# Matching an antibody to a basic surface on a LuxR-family regulator

A surface crowded with lysine and arginine poses a double problem: a binder must accommodate both the charged tips and the long hydrocarbon stems of these side chains. Here an antibody Fv faces such a site, largely helical, on a LuxR-family regulatory protein from Niabella.

Target sequence: MQTQSQWKVERLSEECILRVTMDISVDDIAALLVNDKSKIDLAKEMIRVRQPLFDALSVREKEILRLVIQPLSNKQVAGALNIALDTVKTHRKNLMRKLSCRSLKELMEYRVFYDG

Starting Fv: VH: EVQLQESGPSLVKPSQTLSLTCSVTGDSITIGFWSWIRKFPGNKLEYMGYIDDEGDTDYHPSLKSRISITRDTSKNQYYLQLNSVTTEDTATYYCARDWLDYWGQGTSVTVSS VL: DIVLTQSPATLSVTPGDSVSLSCRASQSVSDYLHWYQQKSHESPRLLIKYASTLESGIPSRFSGSGSGTDFTLSINSVETEDFGMYFCQQDGDSPDTFGGGTKLEIK

Here is the predicted structure of the unmutated complex.
Amino acid sequence: MQTQSQWKVERLSEECILRVTMDISVDDIAALLVNDKSKIDLAKEMIRVRQPLFDALSVREKEILRLVIQPLSNKQVAGALNIALDTVKTHRKNLMRKLSCRSLKELMEYRVFYDG
Amino acid sequence: EVQLQESGPSLVKPSQTLSLTCSVTGDSITIGFWSWIRKFPGNKLEYMGYIDDEGDTDYHPSLKSRISITRDTSKNQYYLQLNSVTTEDTATYYCARDWLDYWGQGTSVTVSS
Amino acid sequence: DIVLTQSPATLSVTPGDSVSLSCRASQSVSDYLHWYQQKSHESPRLLIKYASTLESGIPSRFSGSGSGTDFTLSINSVETEDFGMYFCQQDGDSPDTFGGGTKLEIK
């Protein structure tokens, strides 16, 4: 079995504390020390760049984004919020523009800004 | 370098279907938003609709009954089909990426008997 | 549909003049208002996004202001390459709409 070094960043609500979770093999410790710093620095930069963009979203836009990134399809979001499908498509396009995201995969990086 | 280029007929008869192709190089149409816009005589621009990264579409309400935007990801092309055209559909048609930051050259289409 | 009304329809100026172009929305679009330039035989080029944010690569003599319903594109010291059509566009409400344009021409 090969343990792939995987990590994720979760924002904790106090004093900009980030939870970083990763698995490592004993044989990779030296490479991990360099790789860990790079991954942590990238995570910090991503939060720093994205926080103002997220904060600029309206309450409604944040509500739609929360559902889109679970993920739910546009039809499922429309049903959950009891709004027209075309309205969901418009909101999804506009919030993706505001967040500088071109794909659902990039949108999912905004999960860190929600409490679960 | 991202480039978009429109192709298709320059003359279409009324009641027929207008079909246009946008060929994309330098980017993948499976990422981002890919739009069609047209410019009527007299410089009026109309946003017609788009196809997104997941293949979902959205269309201008006035066009919904007769417009279709589709794609072929293996060719990196997306398409406009506009049914039942009239002379009012005479325009220059543009394809564009995402937030309208990259545009094709435009292709002039005349609808005439 | 949100109607964007641009004025004036034509603006004749001498290079070096400073100018302002108006775009008025029929209802609020917040800051979801963008400005494009289209020169003869060219495709539109994005200048300003979100009312006031200059697109990368656009000269700093261009600036935008306004929110809600009243928006202005300003050009400080017009240069010869600036002549052409200018359009505003909103994407704050469906469907996306464009203004009728302002032609900037040499006096």

All structures and binding outcomes are computed, and none comes from an experiment. Numbering is sequential along each chain. Binder residues carry VH or VL, and unlabelled residues belong to the target. Each variant is compared with the template, the best design so far.

## VH p.Phe33Thr and VH p.Asp52Glu

VH Phe33 rests against Lys93 and Met96, while VH Asp52 forms a salt bridge with Arg92. With both replaced, the variant ranks worse. Neither new residue holds a steady contact, and VH Tyr50 leaves Lys93, so lost packing and lost charge pairing may both contribute.

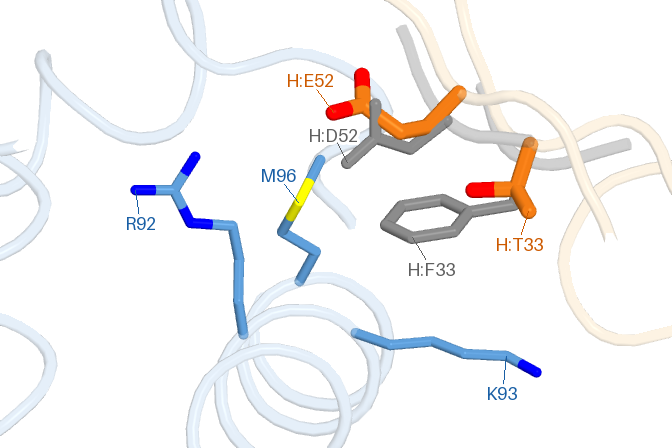
VH p.Phe33Thr and VH p.Asp52Glu near Arg92, Lys93 and Met96, with old side chains gray, new ones orange and target residues blue. Each close-up shows one of several predicted models, with close polar atoms joined by dashes; the text follows the consensus of the predictions, so the two can differ.

## VH p.Ile31Gln and VL p.Tyr50Ala

VH Ile31 touches Arg102; VL Tyr50 lies against Arg97 and Lys98, hydrogen-bonding to the latter's backbone. This variant is a better predicted binder and becomes the template. VH Gln31 still touches Arg102, whereas VL Ala50 makes no lasting contact. The contacts do not explain the gain.

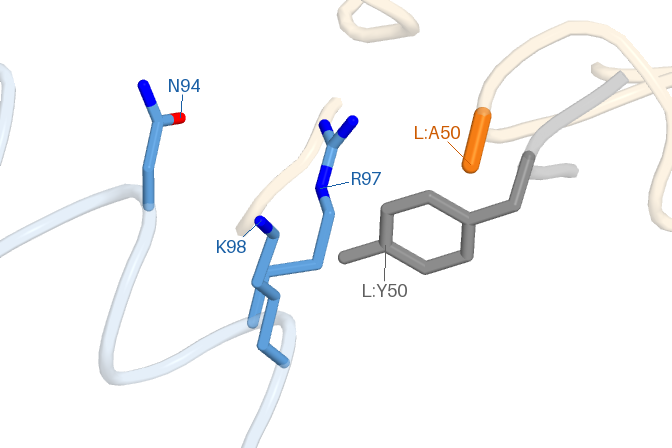
VL p.Tyr50Ala beside Asn94, Arg97 and Lys98.

## VH p.Asp53Asn and VL p.Asp96Thr

VH Asp53 pairs with Arg92, touches Ser103 and hydrogen-bonds to the Leu104 backbone; VL Asp96 pairs with Lys93. The calculation strongly disfavors the variant. Both salt bridges vanish, and the Fv shifts, losing contacts with Arg102. One or both charges probably help to position it.

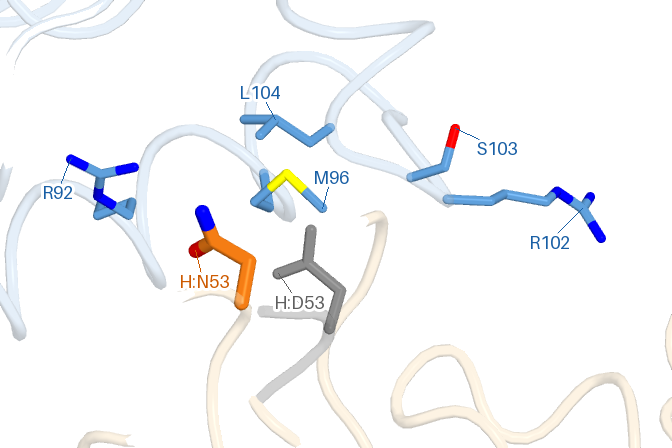
VH p.Asp53Asn with Arg92, Ser103 and Leu104.

## VH p.Tyr50Lys and VL p.Tyr32Trp

VH Tyr50 leans on Lys93, while VL Tyr32 touches Asn94 and hydrogen-bonds to Glu61 and Lys98. The modelled interaction gets much weaker. VL Trp32 covers Asn94, Arg97 and Lys98 without those hydrogen bonds, and VH Lys50 brings a presumably repulsive positive charge near Lys93.

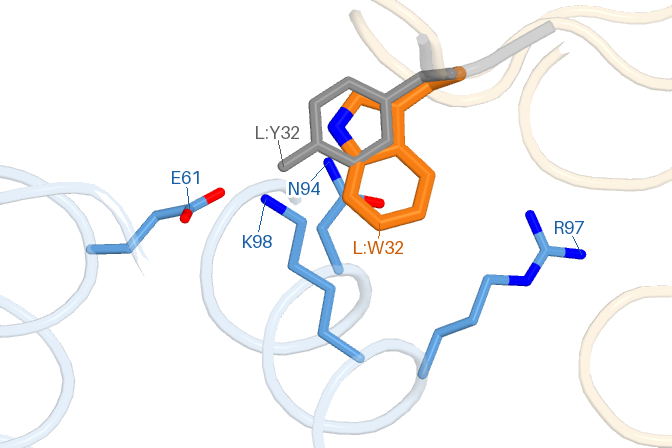
VL p.Tyr32Trp among Glu61, Asn94, Arg97 and Lys98.

## VL p.Tyr32Glu and VL p.Asp96Tyr

VL Tyr32 hydrogen-bonds to Glu61 and Lys98, and VL Asp96 pairs with Lys93. The variant ranks better, and both substitutions are carried forward. VL Glu32 forms salt bridges with Arg97 and Lys98, while VL Tyr96 packs against and hydrogen-bonds to Thr90. These gains plausibly outweigh placing an acid near Glu61 and losing other polar contacts with Lys93 and Arg97.

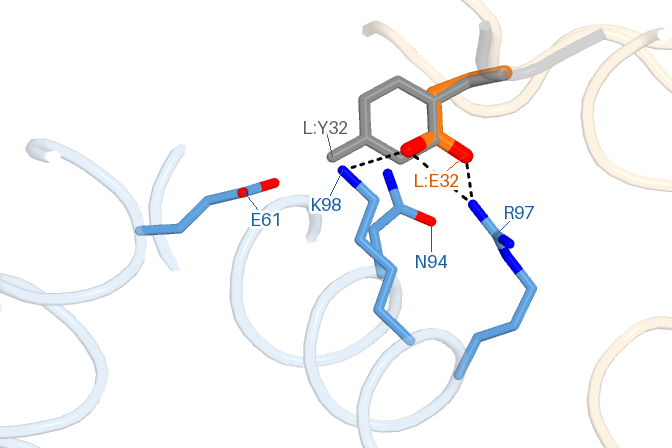
VL p.Tyr32Glu among Glu61, Asn94, Arg97 and Lys98.

## VH p.Gly32Ile and VH p.Tyr50Trp

VH Gly32 shares a backbone hydrogen bond with Arg102, and VH Tyr50 contacts Lys93. By the model, this variant is far less likely to bind. VH Ile32 keeps the bond and adds packing, but VH Trp50 meets Lys89 instead. VH Asp98 loses Arg102 and VH Trp99 loses Met96, suggesting that the added bulk disturbs neighboring contacts.

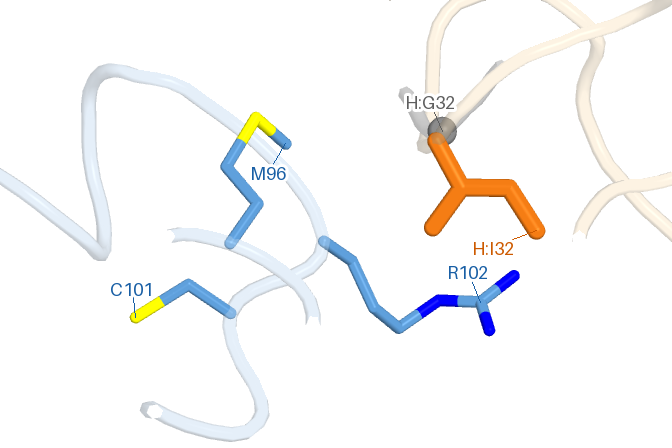
VH p.Gly32Ile near Met96, Cys101 and Arg102.

## VH p.Asp98Gln and VL p.Tyr96Thr

VH Asp98 forms a salt bridge with Arg102, and VL Tyr96 engages Thr90. Replacing them gives a much poorer predicted binder. VH Gln98 has no stable partner and VL Thr96 only grazes Lys93, so either loss could be responsible.

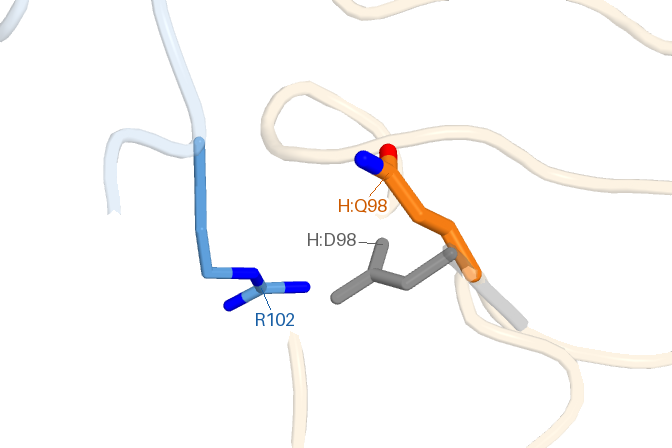
VH p.Asp98Gln beside Arg102.

## VH p.Gln31Ile and VH p.Trp99Phe

VH Gln31 touches Arg102; VH Trp99 spans Lys93, Met96 and Arg97 and hydrogen-bonds to the Lys93 backbone. The variant ranks worse. VH Ile31 keeps its contact, but VH Phe99 loses Met96 and the hydrogen bond, probably because its ring is smaller and lacks a donor. The reversion at VH position 31 may also matter.

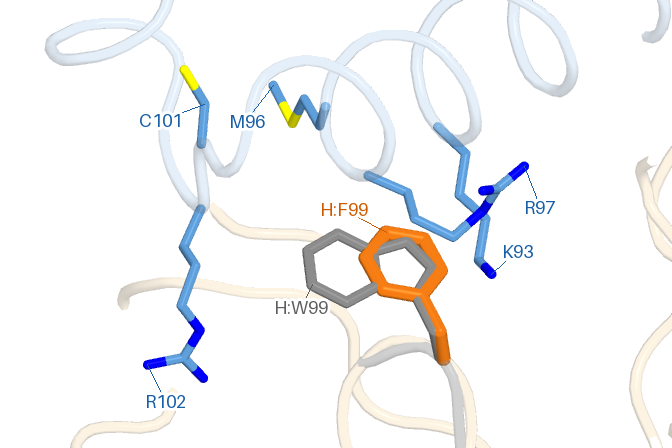
VH p.Trp99Phe with Lys93, Met96 and Arg97.

## VH p.Glu54Tyr and VH p.Trp99Gln

VH Glu54 lies against Leu104, and VH Trp99 against Lys93, Met96 and Arg97. The modelled interaction weakens. VH Tyr54 reaches Asn74 and hydrogen-bonds to Arg92, but VH Gln99 retains only Arg97. The new contacts apparently cannot replace the broad indole ring.

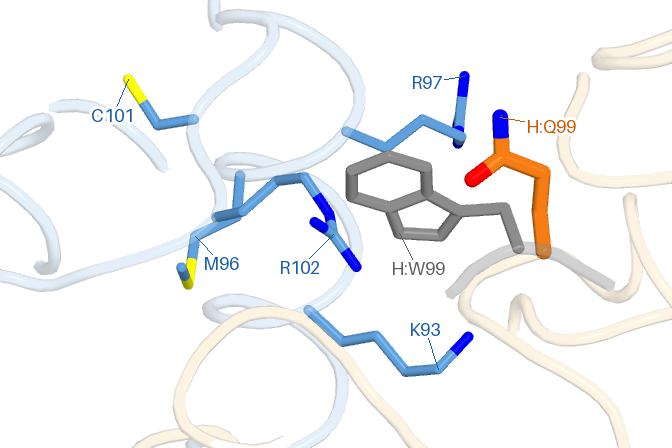
VH p.Trp99Gln with Lys93, Met96 and Arg97.

## VH p.Glu54Ile and VH p.Arg97Leu

VH Glu54 touches Leu104, while VH Arg97 sits near the like-charged Arg102 of the target. The ranking is essentially unchanged, and the template stays. VH Ile54 packs against Arg92 and Leu104, and VH Leu97 scarcely reaches Arg102. Any relief of repulsion may be offset as VH Trp99 loses its hydrogen bond.

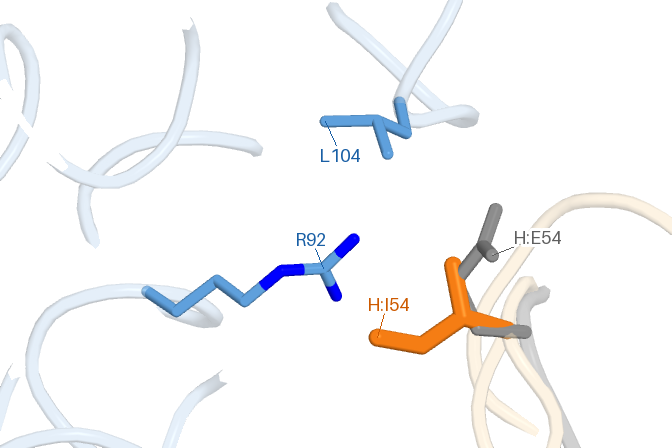
VH p.Glu54Ile beside Arg92 and Leu104.

## VH p.Tyr50Phe and VL p.Ser94Asp

VH Tyr50 rests on Lys93, and VL Ser94 brushes Asp86 and Thr90. This pair of substitutions is heavily disfavored by the calculation. VH Phe50 keeps Lys93 and VL Asp94 touches Thr90, but VL Tyr96 loses its hydrogen bond there. The missing tyrosine hydroxyl, the added acid or both may be costly.

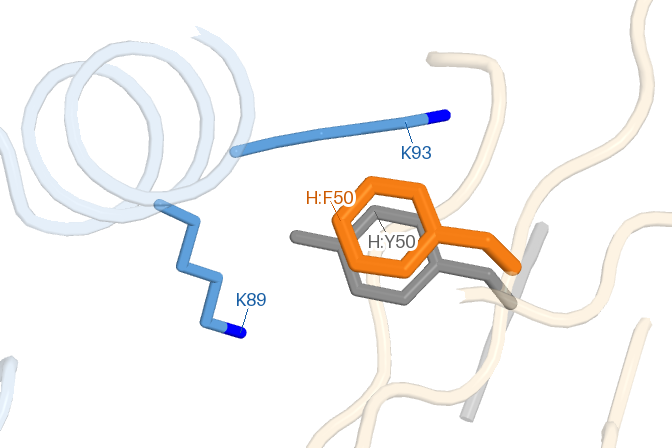
VH p.Tyr50Phe near Lys89 and Lys93.

## VH p.Asp52Glu and VL p.Ser94Asp

VH Asp52 pairs with Arg92, while VL Ser94 lightly contacts Asp86 and Thr90. The result is a poorer predicted binder. VH Glu52 preserves the salt bridge, but VL Asp94 approaches Asp86 and VL Tyr96 leaves Thr90. Both variants containing VL Asp94 disturb that contact, which implicates the acid without isolating it.

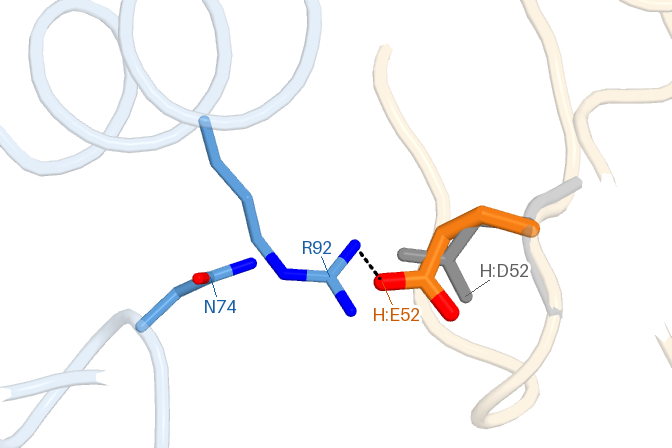
VH p.Asp52Glu near Asn74 and Arg92.

## VH p.Asp27Glu and VH p.Trp99Leu

VH Asp27 pairs with Arg102, and VH Trp99 covers Lys93, Met96 and Arg97. The variant ranks far worse. VH Glu27 keeps its salt bridge, but VH Leu99 touches only Arg97, and VH Asp98 loses Arg102. Hydrophobicity alone seems insufficient at VH position 99.

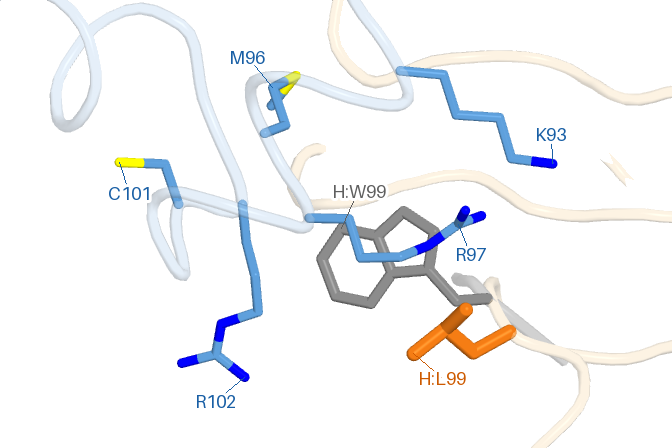
VH p.Trp99Leu with Lys93, Met96 and Arg97.

## VH p.Asp58Tyr and VH p.Arg97Gln

VH Asp58 touches Lys89 and lies near Asp86; VH Arg97 lies near Arg102. The model finds this variant more likely to bind, and it becomes the template. VH Tyr58 packs against Asp86, while VH Gln97 only skims Arg102. Removing like-charge encounters is a plausible cause, although each substitution's share is unknown.

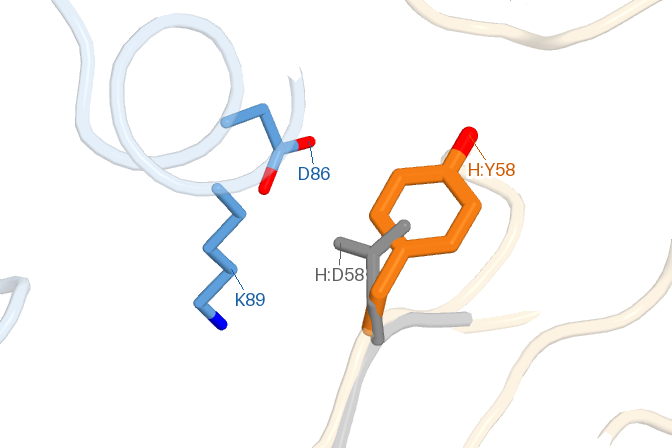
VH p.Asp58Tyr beside Asp86 and Lys89.

## VH p.Phe33Leu and VL p.Gly92Leu

VH Phe33 contacts Lys93 and Met96, while VL Gly92 hardly meets Thr90 and Asn94. Predicted binding stays about level, so the template is retained. VH Leu33 keeps only Lys93, and VL Leu92 remains peripheral. New contacts, VH Lys64 with Asp86 and VL Tyr96 with Lys93, may compensate.

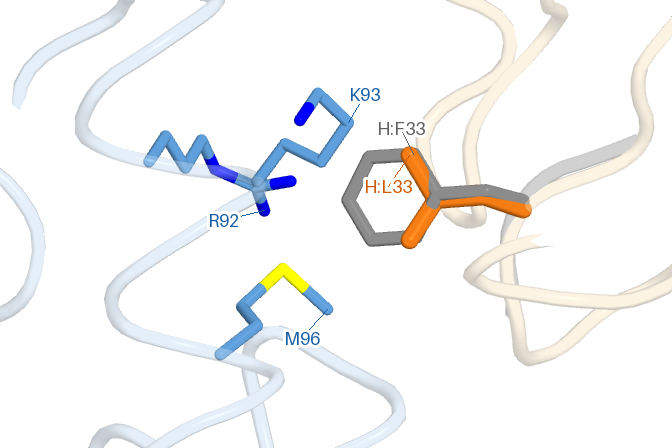
VH p.Phe33Leu near Arg92, Lys93 and Met96.

## VH p.Thr57Val and VH p.Tyr58Ser

VH Thr57 hydrogen-bonds to Lys89 through its backbone, and VH Tyr58 rests on Asp86. The calculation shows no clear preference, and the template stands. VH Val57 keeps the backbone bond, while VH Ser58 makes only glancing contacts. This suggests that avoiding an acid at VH position 58 matters more than supplying a ring.

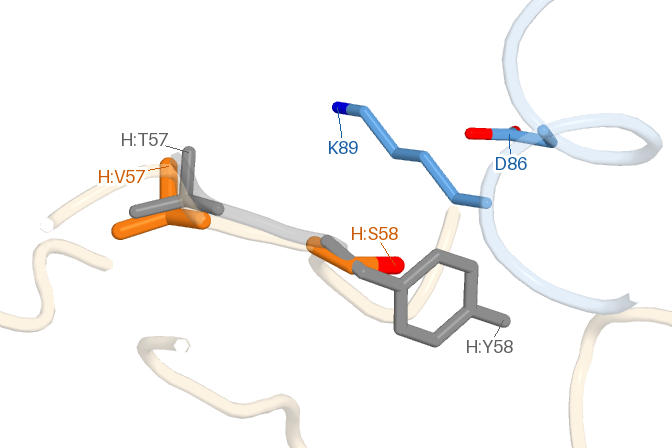
VH p.Tyr58Ser and VH p.Thr57Val beside Asp86 and Lys89.

## What the target asks of a binder

The best design combines VH p.Ile31Gln, p.Asp58Tyr and p.Arg97Gln with VL p.Tyr32Glu, p.Tyr50Ala and p.Asp96Tyr. It ranks far better than the starting Fv, and its interface is predicted with confidence.

Final Fv: VH: EVQLQESGPSLVKPSQTLSLTCSVTGDSITQGFWSWIRKFPGNKLEYMGYIDDEGDTYYHPSLKSRISITRDTSKNQYYLQLNSVTTEDTATYYCAQDWLDYWGQGTSVTVSS VL: DIVLTQSPATLSVTPGDSVSLSCRASQSVSDELHWYQQKSHESPRLLIKAASTLESGIPSRFSGSGSGTDFTLSINSVETEDFGMYFCQQDGDSPYTFGGGTKLEIK

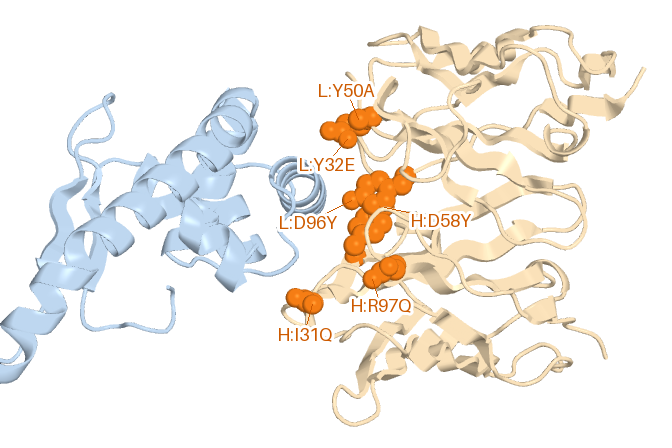
The final complex, with the target pale blue, the binder pale orange and side chains that differ from the start as orange spheres.

Because substitutions come in pairs, preferences at single positions remain inferences. The predictions favor acids placed directly against basic partners: VH Asp27 and VH Asp98 at Arg102, VH Asp52 and VH Asp53 at Arg92, VL Asp91 at Lys93, and VL Glu32 at Arg97 and Lys98. They also favor aromatic packing around Lys93 and Met96, particularly from VH Trp99 and VH Tyr50, whereas VH Phe33 appears to tolerate replacement by leucine. VL Tyr96 engages Thr90, and the backbones of VH Gly32 and VH Thr57 hold Arg102 and Lys89, respectively.

Neutral residues appear preferable at VH positions 58 and 97 and VL position 94, away from the like-charge encounters seen with Asp86 and Arg102. The calculation disfavors variants that shrink VH Trp99, replace VH Tyr50, neutralize VH Asp53 or VH Asp98, or put threonine at VL position 96. Even on this basic surface, the predictions favor negative charge only where it has a suitable partner.